Changing a minibinder against a GTP cyclohydrolase 1 type 2 homolog

Our target is the GTP cyclohydrolase 1 type 2 homolog from Escherichia coli O157:H7.

Target sequence: MKNTELEQLINEKLNSAAISDYAPNGLQVEGKETVQKIVTGVTASQALLDEAVRLGADAVIVHHGYFWKGESPVIRGMKRNRLKTLLANDINLYGWHLPLDAHPELGNNAQLAALLGITVMGEIEPLVPWGELTMPVPGLELASWIEARLGRKPLWCGDTGPEVVQRVAWCTGGGQSFIDSAARFGVDAFITGEVSEQTIHSAREQGLHFYAAGHHATERGGIRALSEWLNENTDLDVTFIDIPNPA

Starting binder: VRHGRYTPEEKAIRRAIRELRREIPEIMKEIAELRRNPENYSEEEIEELYAEARFLQALVWALEDML

The two are predicted to dock like this:
């Protein structure tokens, strides 16, 4: 498949043109024209790029790419080493950020719901879905379930939360600032990846469970689902690589 | 874990998972419709629907474990 055809295929699947973002979605660093072997991961770290080189990849597809708004355009240090690896090996780098959070089937938010057994019932606001568990569970059991399904123990604040959780709102990654919107909407729990110091006070004072389940852990689902979709719908050889990240 | 080409068996399991995952939201939407009209349902009717959703969810996870 041509590198620009792969860009178009994924842009159409994710409806990328409809979404404003903080980084370029699509082909960020051009490599060889013909793509067959693809490595995917959450973030275009040096470790992921080194694995892509070892596996003979023609392209790397990530959720967290390069060229973020407000980033210095100067190519030095870490950025230089990453770009050198791609260019010297003629490897294409693609990134899809918000389109891969928001997509109702493949997106990180949809994949977290599927992983945890939450039925999506609506959105409180863009990128903040809400839904229901098929059975009410105590907050401690939900914490244990999150750990089992994500492979990472969440930070859990349940001090003032209801006895059982059924109504849940979530936003993968760094969505802790949405806790007040979740509380006003009236969910039993809010799940995201990260936590700020004030987030715990918001949870305690507004009477809901809060879970910080990991930015990396909550954002593996989207890129993994995209990898599966490509393997099912194309002749491409797509391999997901999980580079560990405790954050 | 390798995610290249899937075998016919893996494709069939993945298809079954997707079909089951489409059924669960329909049950949950039915529950929501019944709850909007509280005079027209019993808690026993609601619990039977939740039990069906839980059964299908457990089946999804059992199929996922086969992959």

Every structure and outcome we discuss is a computer's prediction; none has been measured at the bench.

1. We begin with two binder changes: glutamine in place of Val1 and phenylalanine in place of Tyr6. Both sit in the opening loop, where Val1 has no lasting partner and Tyr6 rests against target Glu228, Asn231 and Glu232. Predicted affinity holds level, so the starting design remains our baseline, the best so far. Gln1 grazes target Phe240, and Phe6 keeps both glutamates, suggesting that the tyrosine hydroxyl is dispensable.

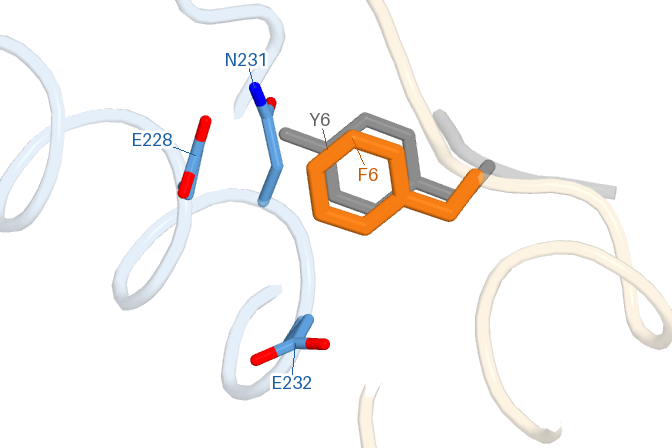
Phenylalanine (new side chain, orange) in place of Tyr6 (old, gray), with target Glu228, Asn231 and Glu232 in blue. Throughout, dashed lines are the polar contacts of just the one model drawn; the text counts only contacts that most of the models share.

2. Now put leucine in place of Tyr6, removing the ring that lies against those three target residues. The change is predicted to be harmless, and the baseline stays. Leu6 only brushes target Glu232, while binder Arg2, Arg5 and Arg14 pick up contacts that may compensate.

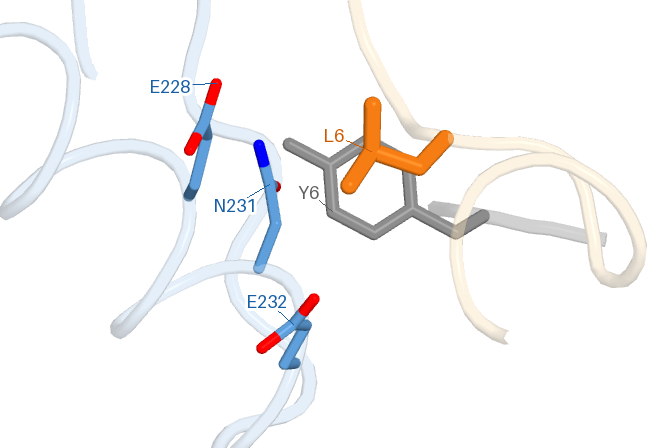
Leucine in place of Tyr6, beside target Glu228, Asn231 and Glu232.

3. What about glutamine in place of the unengaged Val1, on its own? It ties with the baseline in the prediction and is set aside. Gln1 reaches target Ile241, but a contact at the chain's tip seems to count for little.

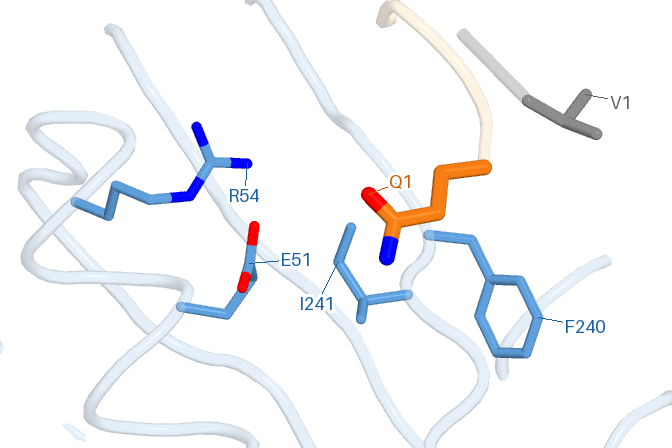
Glutamine in place of Val1, with target residues including Phe240 and Ile241.

4. In the binder's second helix, we try threonine in place of Tyr50, which hydrogen-bonds to target Gln166. Predicted affinity hardly moves, and the baseline stands. The shorter Thr50 has no stable target contact, so that bond appears expendable in this design.

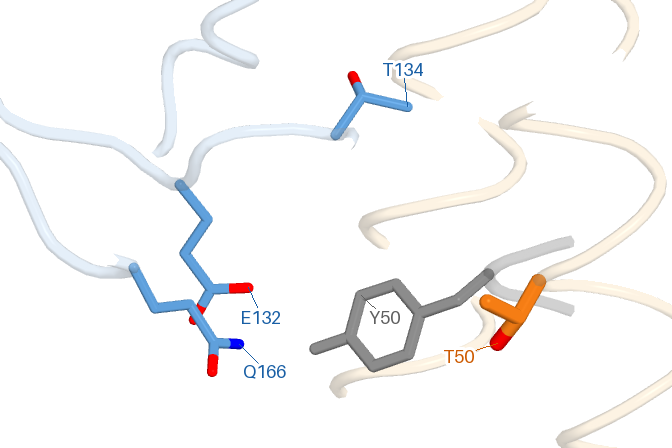
Threonine in place of Tyr50, with target Glu132, Thr134 and Gln166.

5. The same helix receives alanine in place of Glu48 and phenylalanine in place of Trp61. Glu48 has no regular partner, while Trp61 lies against target Gly117 and Trp145. This design comes out far ahead in the prediction and becomes the baseline. Phe61 sits against target Trp145 and Arg149, binder Gln57 meets target Gly117, and Ala48 stays unengaged. The smaller ring may fit the target helix better, and alanine may stabilize the binder's own helix; we cannot separate the two.

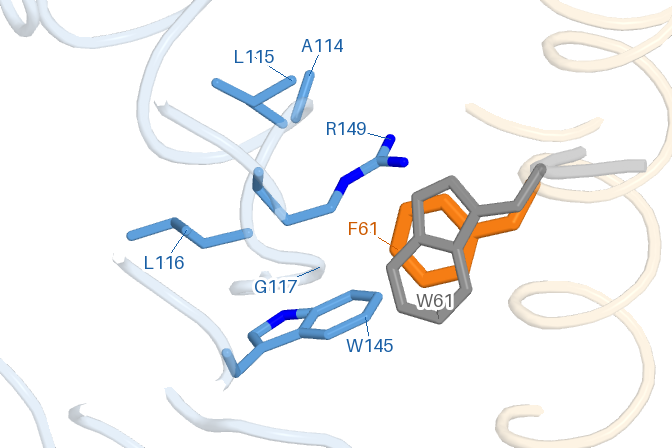
Phenylalanine in place of Trp61, with target residues including Gly117, Trp145 and Arg149.

6. Back in the loop, take asparagine in place of Arg2 and leucine in place of His3. Arg2 skims target Glu228, Asn231, Val238 and Phe240, and His3 leans on target Thr239. The prediction is a draw, so neither is kept. Leu3 preserves the Thr239 contact and Asn2 grazes the same residue, which suggests that histidine is not specifically required.

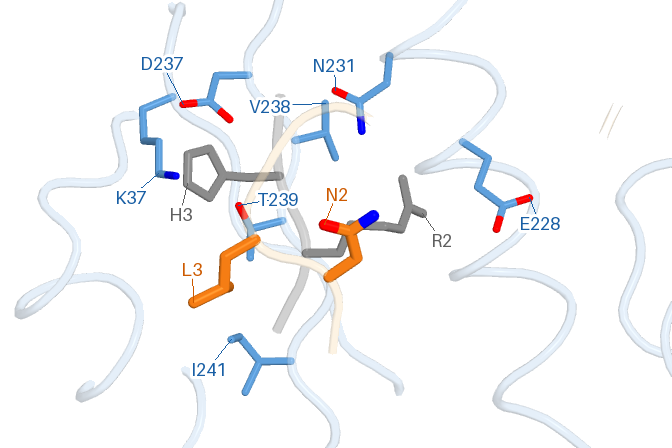
Asparagine in place of Arg2 and leucine in place of His3, with target residues including Asn231, Val238 and Thr239.

7. Next comes histidine in place of Tyr50, which now lightly touches target Glu132, Thr134 and Gln166. Predicted affinity falls, and tyrosine stays. His50 holds no partner, and binder Met28 and Arg54 lose target Thr134, although binder Gln57 gains it. Since threonine was tolerated earlier, the cost may come from this rearranged packing more than from the missing tyrosine.

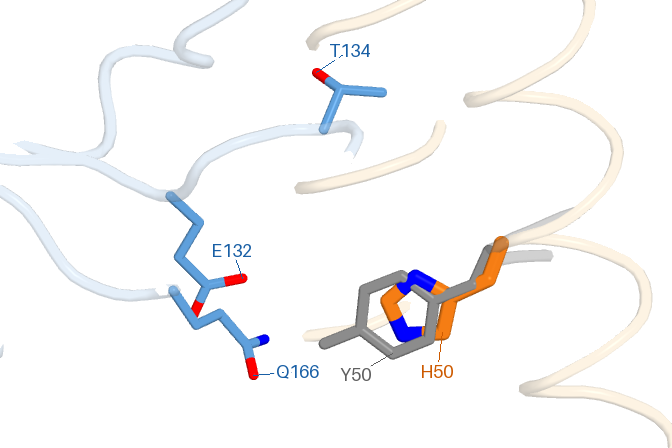
Histidine in place of Tyr50, with target Glu132, Thr134 and Gln166.

8. Consider asparagine in place of His3, the neighbor of target Thr239, together with phenylalanine in place of Tyr50, with its three light contacts. The pair is predicted to be harmless, leaving the baseline as it is. Asn3 just reaches target Asp237, and Phe50 still brushes target Thr134 and Gln166. A six-membered ring can plausibly do tyrosine's job here.

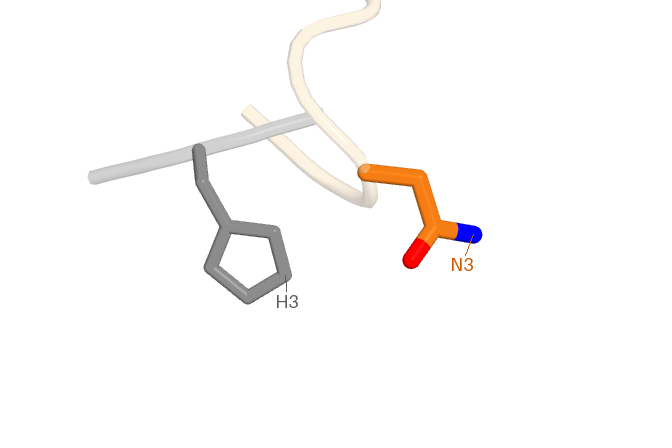
Asparagine in place of His3, with the old binder overlaid on the new pose and no target residue near enough to draw.

9. This trial combines valine in place of His3, methionine in place of Lys29 in the first helix, and asparagine in place of Gln57 in the second. His3 contacts target Thr239, Lys29 grazes target Met121, and Gln57 lies against target Gly117. Predicted affinity falls sharply, and all three are dropped. The binder can no longer be placed reliably, so we have no contacts to explain why. Asparagine is shorter than glutamine and less suited to helices, but any of the three could be responsible.

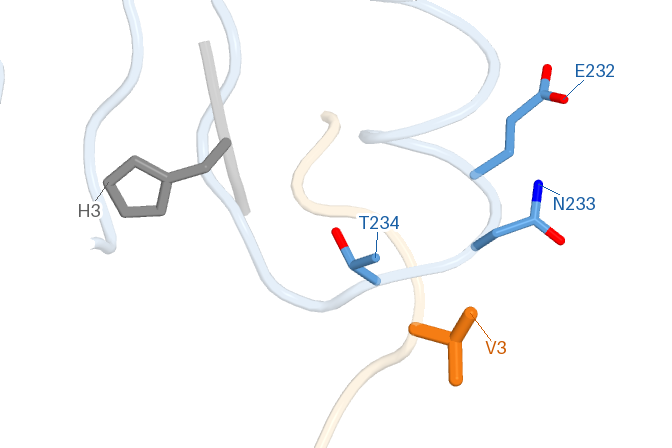
Valine in place of His3, with the old binder overlaid on the new pose near target Glu232, Asn233 and Thr234.

10. Now we have serine in place of Arg2 and phenylalanine in place of Tyr6. Arg2 makes only glancing contacts, including target Phe240, while Tyr6 rests on target Glu228, Asn231 and Glu232. The pair comes out slightly ahead in the prediction and joins the baseline. Ser2 settles against target Phe240 with a hydrogen bond between their backbones, and Phe6 retains both glutamates. A small residue may let the loop approach the target strand, though serine is not tested alone.

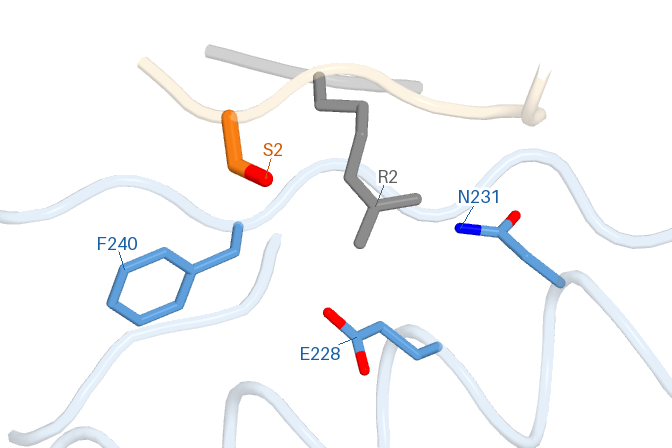
Serine in place of Arg2, with target Glu228, Asn231 and Phe240.

11. We pair glutamine in place of Val1 with alanine in place of Leu49 in the second helix. Val1 now skims target Thr239 and Phe240; Leu49 has no lasting target contact. With predicted affinity about the same, the baseline holds. Gln1 hydrogen-bonds to the backbone of target Asp242, and Ala49 remains unengaged. Perhaps the new bond merely replaces one to water.

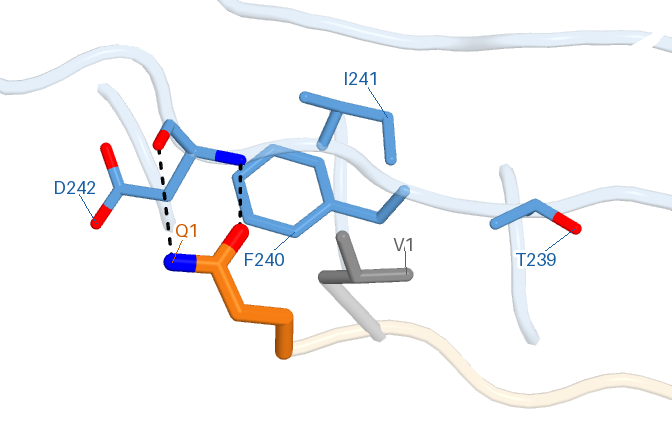
Glutamine in place of Val1, beside target Thr239 through Asp242.

12. In the first helix, try histidine in place of Lys29, which has no steady partner in this baseline. The change is predicted to be helpful, and we carry it forward. His29 lies against Met121 on a target strand, with no contacts gained or lost elsewhere. A flat, mostly neutral ring probably suits methionine better than a flexible, charged lysine does.

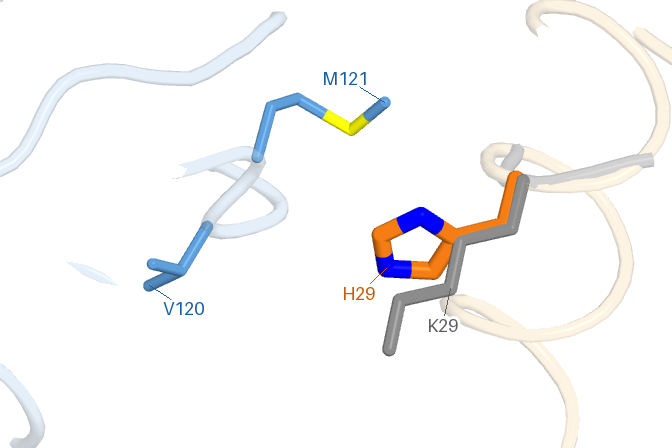
Histidine in place of Lys29, with target Val120 and Met121.

13. Here we put serine in place of His3 and lysine in place of Tyr50. His3 brushes target Asn231 and Val238 through Phe240, while Tyr50 now hydrogen-bonds to target Glu132. The design comes out behind in the prediction and is discarded. Ser3 makes only faint contacts, Lys50 forms no salt bridge with that glutamate, and binder Ala53 and Arg54 lose target Thr134 and Met135, respectively. Disturbed packing may again be the cost, though serine could contribute.

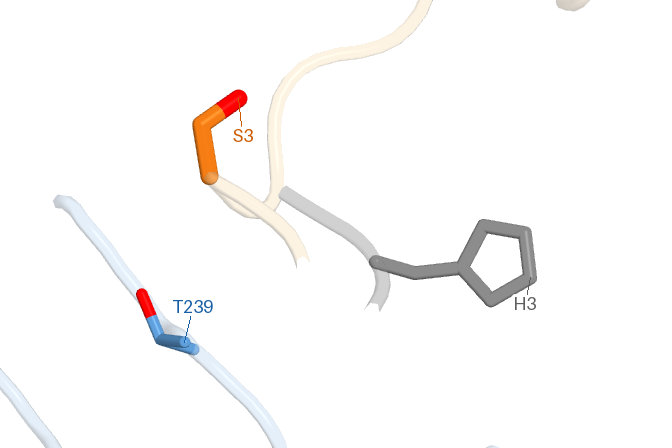
Serine in place of His3, with the old binder overlaid on the new pose near target Thr239.

14. Take glutamine in place of Val1 and, in the first helix, alanine in place of Pro25 and lysine in place of Arg35. Val1 grazes target Phe240, Pro25 rests on target Thr119, and Arg35 has no regular partner. Predicted affinity rises, and all three enter the baseline. Gln1 meets target Ile241, Ala25 only skims Thr119, and Lys35 stays unengaged. Binder Arg5 gains a salt bridge to target Asp235, while binder Arg18 loses one to target Glu232. Glutamine alone made no difference earlier, so relieving the helix of a proline is a plausible, unproven explanation.

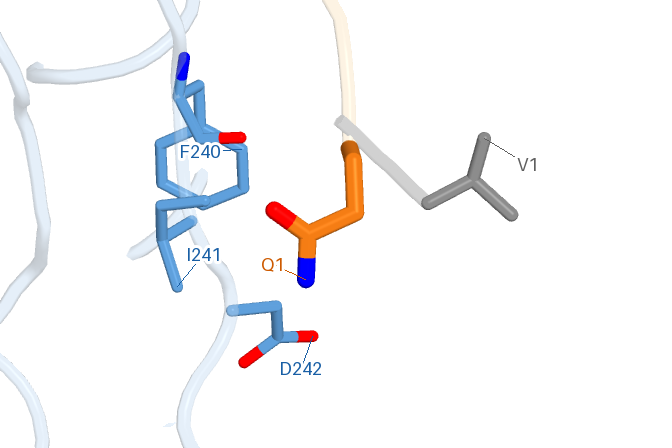
Glutamine in place of Val1, with target Phe240, Ile241 and Asp242.

That design is our overall best, far ahead of the start in the prediction and with a confidently modelled interface. It carries Gln1, Ser2, Phe6, Ala25, His29, Lys35, Ala48 and Phe61.

Final binder: QSHGRFTPEEKAIRRAIRELRREIAEIMHEIAELKRNPENYSEEEIEALYAEARFLQALVFALEDML

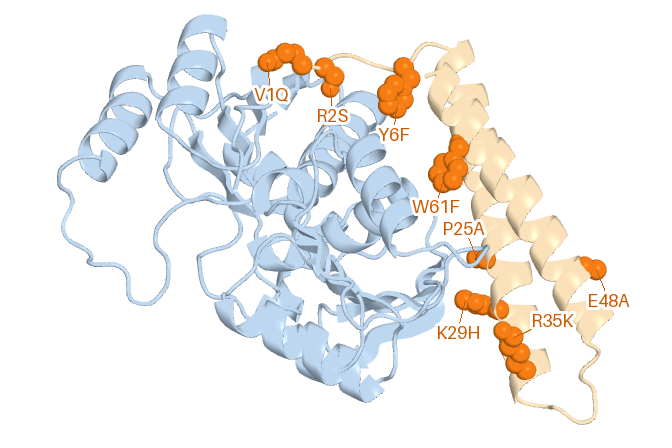
The whole final complex, with the target pale blue, the binder pale orange and side chains that differ from the start as orange spheres.

So what does this target want? On the binder's helices, the predictions favor phenylalanine at 61 against target Gly117, Trp145 and Arg149, together with alanine at 48, and histidine at 29 against target Met121. Nearby, binder Met28, Ala53 and Arg54 gather around target Thr134. Salt bridges join binder Lys11, Arg14 and Glu64 to target Glu232, Glu228 and Arg149, respectively, though no trial changes those residues.

In the binder's loop, the predictions mildly favor a small serine at 2, backbone-bonded to target Phe240, alongside phenylalanine at 6, where leucine is also tolerated. They favor keeping tyrosine or phenylalanine at 50 and avoiding histidine there, and possibly lysine. Above all, they disfavor the combination of Val3, Met29 and Asn57 in the binder.